Designing a nanobody against a cold-shock protein

The target is a cold-shock protein from a Phycisphaerae bacterium. Its binding site spans several strands and nearby loops, mixing aromatic, aliphatic and charged side chains.

Target sequence: MPLGTITRFFKKQGYGYITPDGNDGDYVVVLDEVVSDRLVEFGEGVRVQFEEGDDAMGLRASNVVVLEMPETGLLP

Starting nanobody: QVQLVESGGRLVQTGGSLRLSCAASGDTFTILAVGWFRQAPGKEREFVAAILWEIGRTYYADSVAGRFTISRDNAKNTVALQMNSLKPEDTAIYYCAAKVLYPSGTVEEYWGQGTQVTVSS

Predicted structure:
Amino acid sequence: MPLGTITRFFKKQGYGYITPDGNDGDYVVVLDEVVSDRLVEFGEGVRVQFEEGDDAMGLRASNVVVLEMPETGLLP
Amino acid sequence: QVQLVESGGRLVQTGGSLRLSCAASGDTFTILAVGWFRQAPGKEREFVAAILWEIGRTYYADSVAGRFTISRDNAKNTVALQMNSLKPEDTAIYYCAAKVLYPSGTVEEYWGQGTQVTVSS
Repeated sequence: MPLGTITRFFKKQGYGYITPDGNDGDYVVVLDEVVSDRLVEFGEGVRVQFEEGDDAMGLRASNVVVLEMPETGLLP
Repeated sequence: QVQLVESGGRLVQTGGSLRLSCAASGDTFTILAVGWFRQAPGKEREFVAAILWEIGRTYYADSVAGRFTISRDNAKNTVALQMNSLKPEDTAIYYCAAKVLYPSGTVEEYWGQGTQVTVSS
């Protein structure tokens, strides 16, 4: 269950990139793979948990969950 | 629907160079990533190289790193694979594959028919 950070997000197109902790790969994330509540802010800098997609290119994230943070100053 | 067409495969001598091209066409879509794969006779298909379209991040199999370069032309929806210092073990059918995003939010994966590269001793 890798953790990572959203490093780019294109709101109009509904996709972006996750940079995993301690790993050199970036993963593509699309909004359809995000399972978190829509009330949670999603975008650049957001911390997520995700599954690695199983496809030929191996660069897609699935079941992306926004990590809920305490509201005490951890959000930008 | 998206169609991918590879071109550029041919016979070359060891140490030679070759440039493959992959063109994507079809209805409205956003390209998320494009990759090249290859399959030699009697072997499993293997990853060669990939590019994340918007950010330009590239990935290479260890066996080709430093010899092959993947690049994209956003205006033409094409991807190229520049292959230098070719070796007989690079002989294979080369396939391009793409992940695309439709306005519906659906992601689909498409594969080309392949182009033959043969590297002679």

Nothing here was tested at the bench: all structures and effects on binding are computed. Numbering runs sequentially along each chain, not by an antibody scheme. Each design makes one substitution in the parent, the best binder so far.

Does Glu109Tyr, in the binder's CDR3, strengthen or weaken the complex? It is predicted to weaken it. Glu109 lies near the target's Asp55, so removing its negative charge might seem helpful. With tyrosine, however, the binder cannot be placed reliably, which leaves the cause unclear.

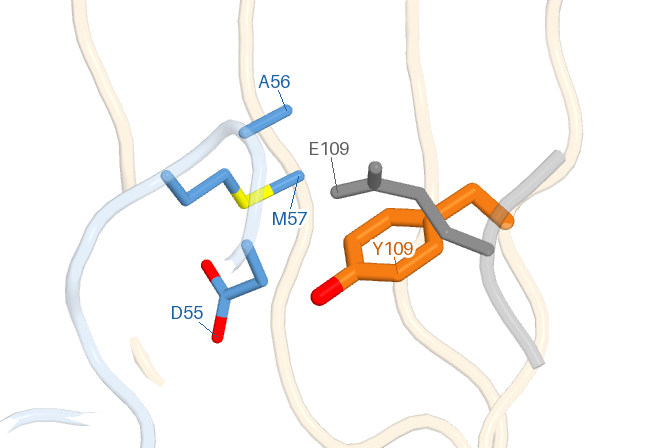
Glu109Tyr near the target's Asp55, Ala56 and Met57, with the old side chain gray, the new one orange and target residues blue. Here and below, any dashes link polar atoms that lie close in one sampled model; some don't hold up in repeat predictions, and the text doesn't count them.

How does Glu108Ala, next door in CDR3, look for binding? Unremarkable, with predicted binding about the same. Neither glutamate nor alanine keeps a consistent contact with the target, so the parent stays.

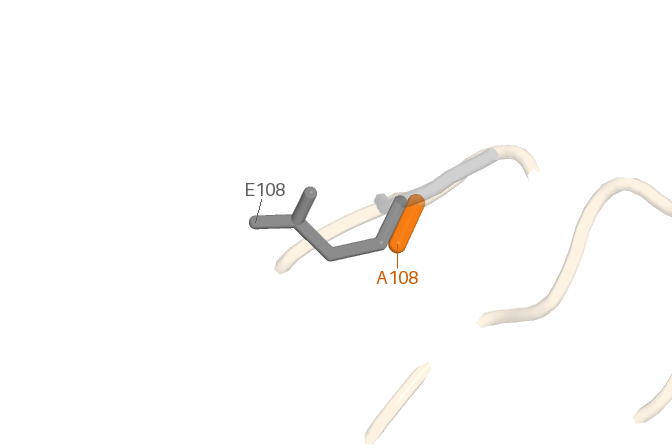
Glu108Ala, with no target residue close enough to be drawn.

If Gly35Trp were made at the end of CDR1, would binding suffer? Yes, it is expected to. Gly35 only grazes the target's Met57, and the tryptophan design has no dependable bound structure. There may be too little room for so large a ring.

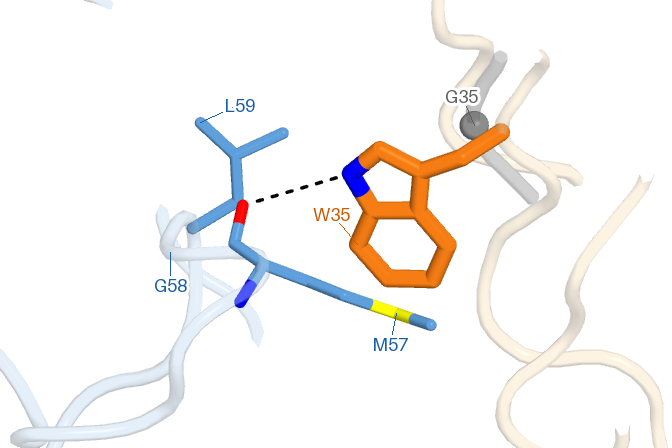
Gly35Trp beside the target's Met57, Gly58 and Leu59.

True or false: Ala98Pro, at the base of CDR3, strengthens binding. True, modelled binding improves, and this design becomes the parent. Alanine brushes the target's Met57, while proline has no lasting target contact. The binder's Ala33 now rests against Met57, so the benefit may be indirect, perhaps from a stiffer backbone at the start of the loop.

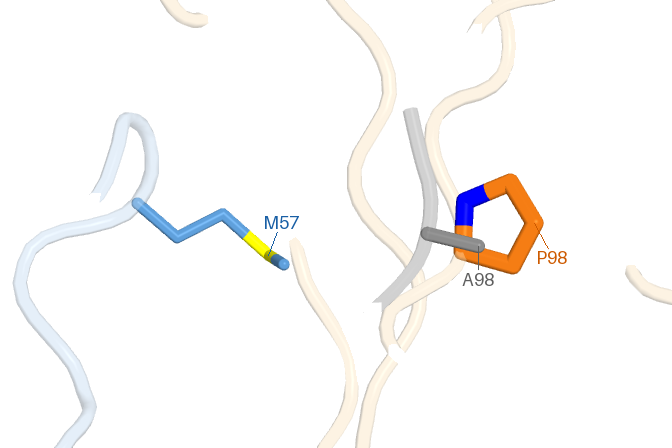
Ala98Pro near the target's Met57.

Does Ala33Met, in CDR1, leave the target bound more firmly than the parent does? Yes, more firmly by prediction, and it is carried forward. Alanine reaches only the target's Met57, whereas methionine also meets Val28 and Leu59. Its long, flexible side chain plausibly fills this hydrophobic patch better. Meanwhile, the target's Asp55 loses both its salt bridge with the binder's Lys99 and its unfavorable closeness to Glu109.

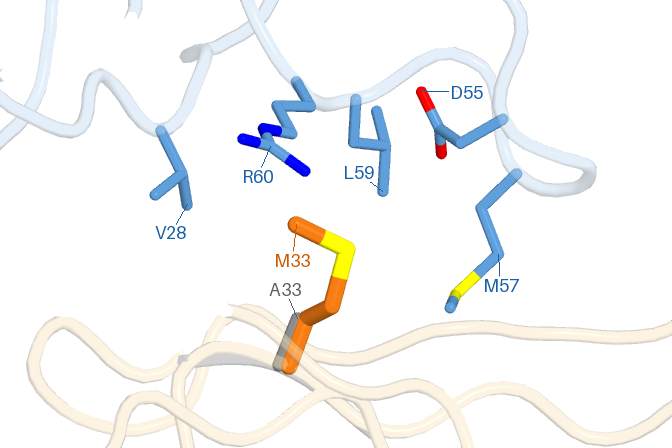
Ala33Met among the target's Val28, Asp55, Met57, Leu59 and Arg60.

Does Leu32Ile, also in CDR1, strengthen or weaken the complex? It weakens the modelled complex. Leucine touches the target's Tyr15 and Val28, but isoleucine, which branches nearer the backbone, keeps only Tyr15. A new hydrogen bond from the binder's Arg57 to the backbone of the target's Asp24 apparently does not compensate.

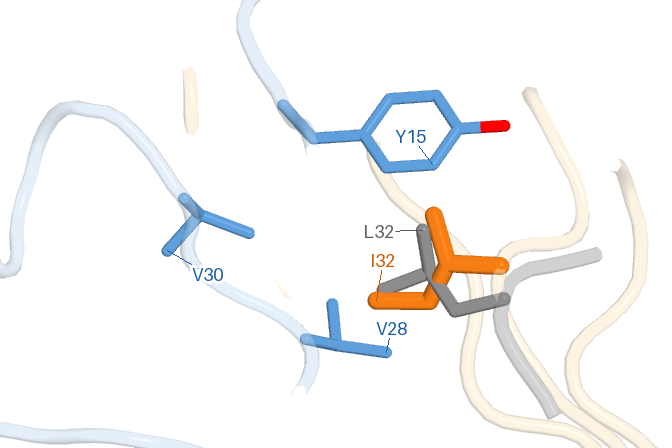
Leu32Ile beside the target's Tyr15, Val28 and Val30.

How does Ile55Tyr, in CDR2, look for binding? Very poor, as predicted binding deteriorates sharply. The binder's Ile55 nestles against the target's Tyr17 and Asp26. Tyrosine may be too bulky there, but no trustworthy arrangement of the complex emerges to confirm this.

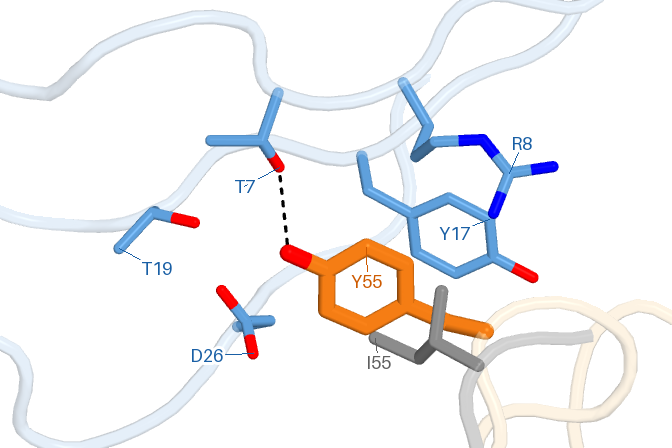
Ile55Tyr near the target's Arg8, Tyr17 and Asp26.

If Lys99Gln were made in CDR3, would binding suffer? No, computed binding improves greatly, giving a new parent. Lysine, already without its salt bridge, merely leans on the target's Asp55. Glutamine keeps that contact, adds a hydrogen bond to Asp55 and also touches Met57. The shorter, neutral amide seems to fit better than the opposite charge does.

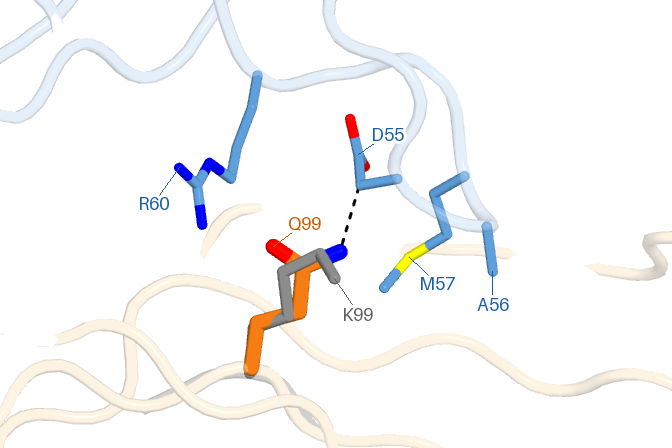
Lys99Gln with the target's Asp55, Ala56, Met57 and Arg60.

True or false: Thr106Pro, in CDR3, strengthens binding. False; predicted binding gets much weaker. Threonine only skims the target's Asp32, and proline makes no stable contact, but the effects spread. The binder's Gln99 loses its Asp55 hydrogen bond and Met57 contact, and its Thr30 leaves the target's Tyr15. Although Gln99 and Leu101 pick up the target's Arg60 and Gln13, respectively, proline probably bends the loop unfavorably.

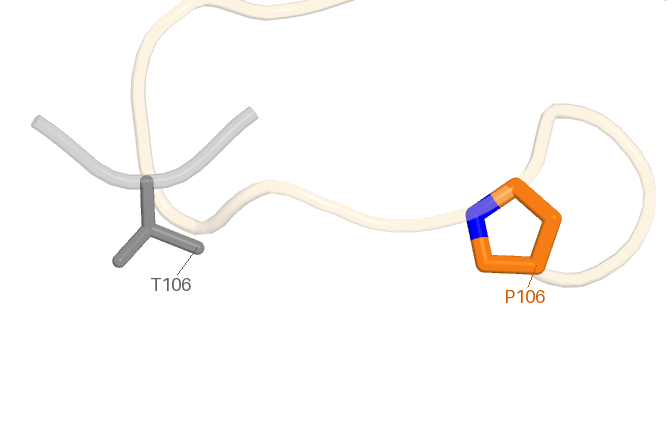
Thr106Pro, with the old binder laid onto the new pose and no target residue close enough to be drawn.

Does Leu101Ile, in CDR3, hold the target more firmly than the parent does? No, about as firmly in the prediction, so leucine stays. Both side chains lie against the target's Tyr15 and Val30. The binder's Met33 gains contact with the target's Arg60, and its Glu54 forms a salt bridge with Arg8, without a clear net benefit.

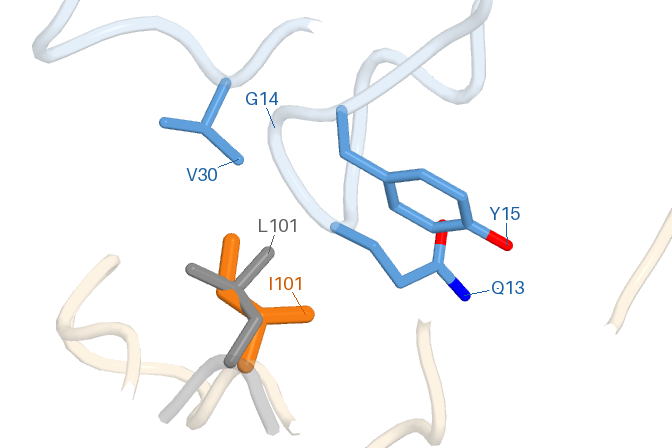
Leu101Ile beside the target's Gln13, Gly14, Tyr15 and Val30.

Does Gln99Phe, in CDR3, strengthen or weaken the complex? The prediction is a weaker complex. Phenylalanine touches the target's Asp55 and Arg60, but cannot supply glutamine's hydrogen bond and gives up Met57. The binder's Met33 also loses the target's Val28, suggesting that the ring disturbs its surroundings.

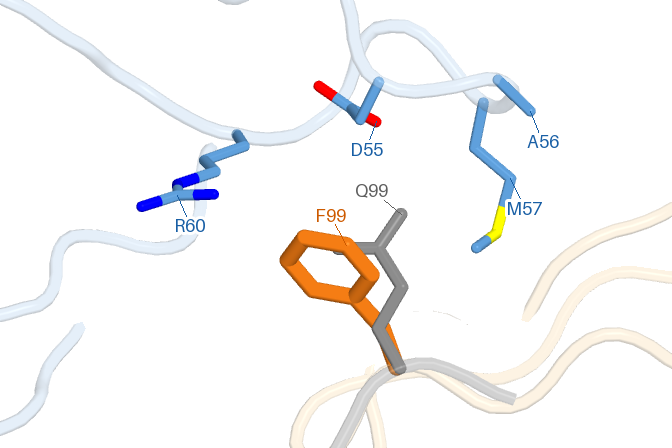
Gln99Phe near the target's Asp55, Ala56, Met57 and Arg60.

How does Gln99Pro, at the same position, look for binding? Poor; modelled binding declines. Proline keeps the target's Met57 but loses Asp55 altogether. The binder's Leu32 gains the target's Val30, while its Leu52 loses Leu59. Lysine, phenylalanine and proline all lack glutamine's hydrogen bond to Asp55 in these designs, which points to that bond as valuable.

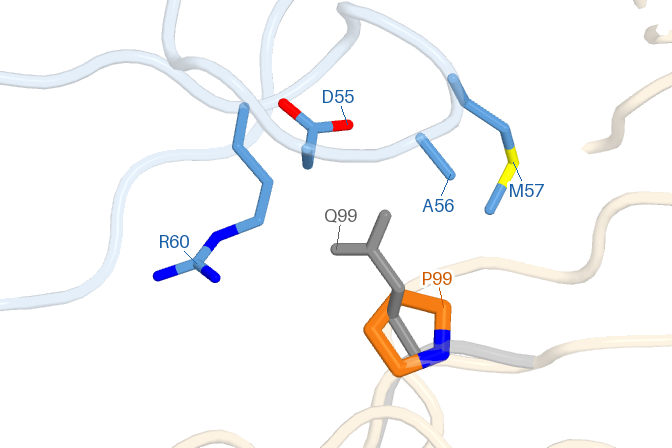
Gln99Pro near the target's Asp55, Ala56, Met57 and Arg60.

If Leu101Tyr were made in CDR3, would binding suffer? Yes, according to the prediction. Tyrosine keeps leucine's contacts with the target's Tyr15 and Val30, adds Gly14, and hydrogen-bonds to the backbone of Gln13 and Gly14. These contacts do not explain the decline, and they show that extra bonds need not make a better design.

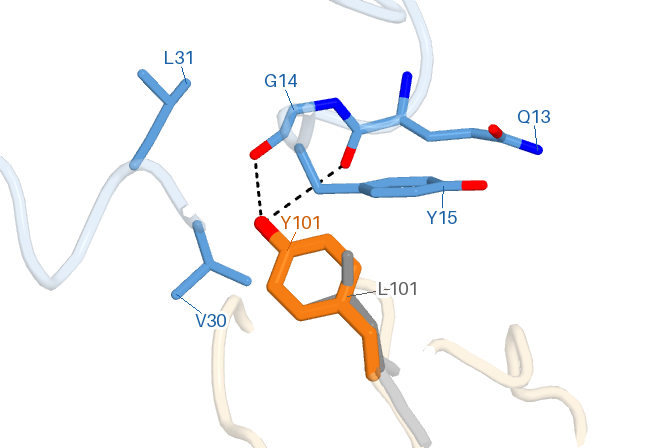
Leu101Tyr with the target's Gln13, Gly14, Tyr15 and Val30.

True or false: Leu32Phe, in CDR1, strengthens binding. False; computed binding is far weaker. Phenylalanine retains the target's Tyr15 and Val28 and reaches Arg60, and the binder's Arg57 gains a hydrogen bond to the target's Asp24 backbone. However, the binder's Met33 loses Val28 and its Leu52 loses Leu59. Taken with the isoleucine result, this suggests that the spot needs leucine's shape as well as its hydrophobicity.

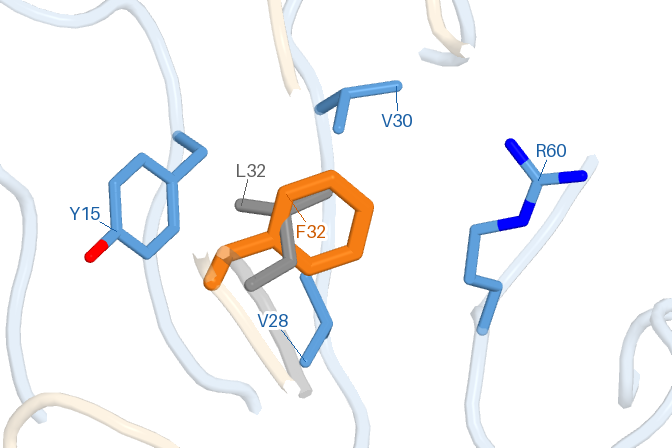
Leu32Phe among the target's Tyr15, Val28, Val30 and Arg60.

Does Gly105Arg, in CDR3, leave the target more firmly bound? No, predicted binding holds steady, and the parent is kept. Glycine has only a glancing contact with the target's Asp32. Arginine sweeps past Lys11 through Gly14, Leu31 and Asp32 without engaging any closely. A new salt bridge between the binder's Glu109 and the target's Arg60 brings no evident gain.

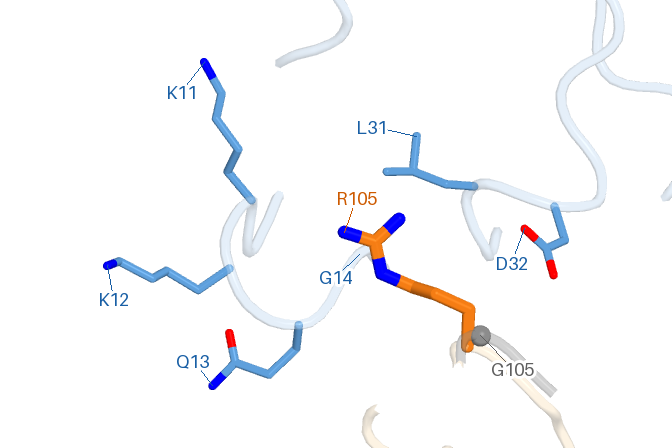
Gly105Arg near the target's Lys11, Lys12, Gln13, Gly14, Leu31 and Asp32.

Does Gly35Glu, in CDR1, strengthen or weaken the complex? It is expected to weaken it. Where glycine just reaches the target's Met57, glutamate brings a negative charge near Asp55. The binder's Met33 and Ala50 both lose Met57 and its Leu52 loses Leu59, although Gln99 gains a hydrogen bond to the target's Arg60. Since tryptophan also fares worse here, crowding may matter alongside repulsion.

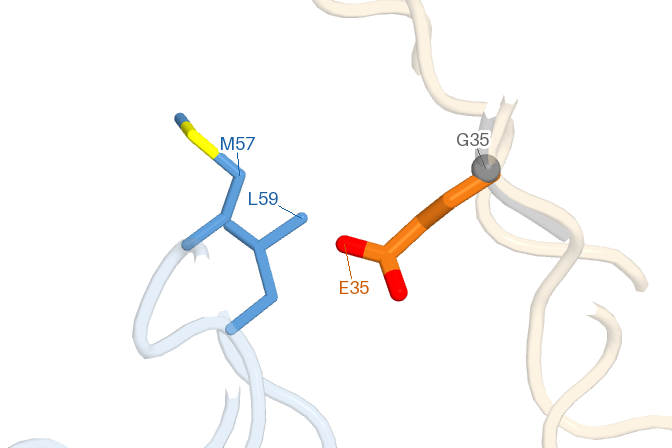
Gly35Glu beside the target's Met57 and Leu59.

The best design overall carries Ala33Met/Ala98Pro/Lys99Gln. It is predicted to bind far better than the starting nanobody, with moderate confidence in the modelled interface.

Final nanobody: QVQLVESGGRLVQTGGSLRLSCAASGDTFTILMVGWFRQAPGKEREFVAAILWEIGRTYYADSVAGRFTISRDNAKNTVALQMNSLKPEDTAIYYCAPQVLYPSGTVEEYWGQGTQVTVSS

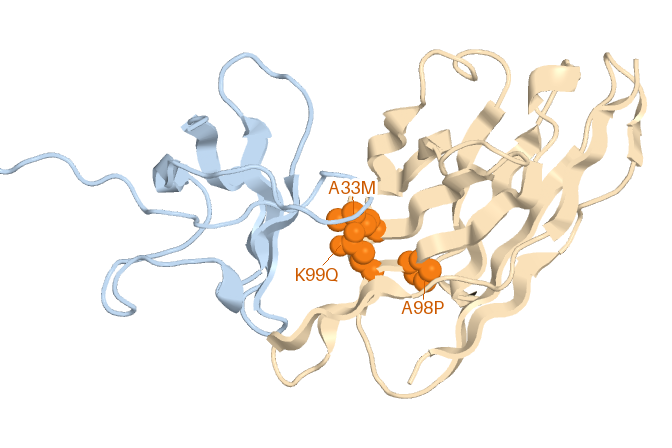
The final complex, with the target pale blue, the binder pale orange and the side chains that differ from the start as orange spheres.

For this target, the predictions favor well-fitted hydrophobic side chains and a few precisely placed polar groups. Binder position 33 suits methionine, spanning the target's Val28, Met57 and Leu59, with the binder's Phe37, Phe47 and Ala50 also surrounding Met57. The target's Tyr15 is best met by leucine at binder position 32 and leucine or isoleucine at 101. Position 99 favors glutamine, hydrogen-bonded to the target's Asp55, with proline before it at 98.

In CDR2, the binder's Leu52, Glu54 and Ile55 cover the target's Tyr17, while Arg57 forms a salt bridge with the target's Asp26 and Tyr59 hydrogen-bonds to its backbone. Of these, only Ile55 was varied, so the others' importance is inferred from structure alone.

The predictions argue against aromatic replacements at binder positions 32, 35, 55, 99, 101 and 109, isoleucine at 32, glutamate at 35, and proline at 99 or 106. Positions 105 and 108 tolerate the substitutions tried, but show no predicted gain from them.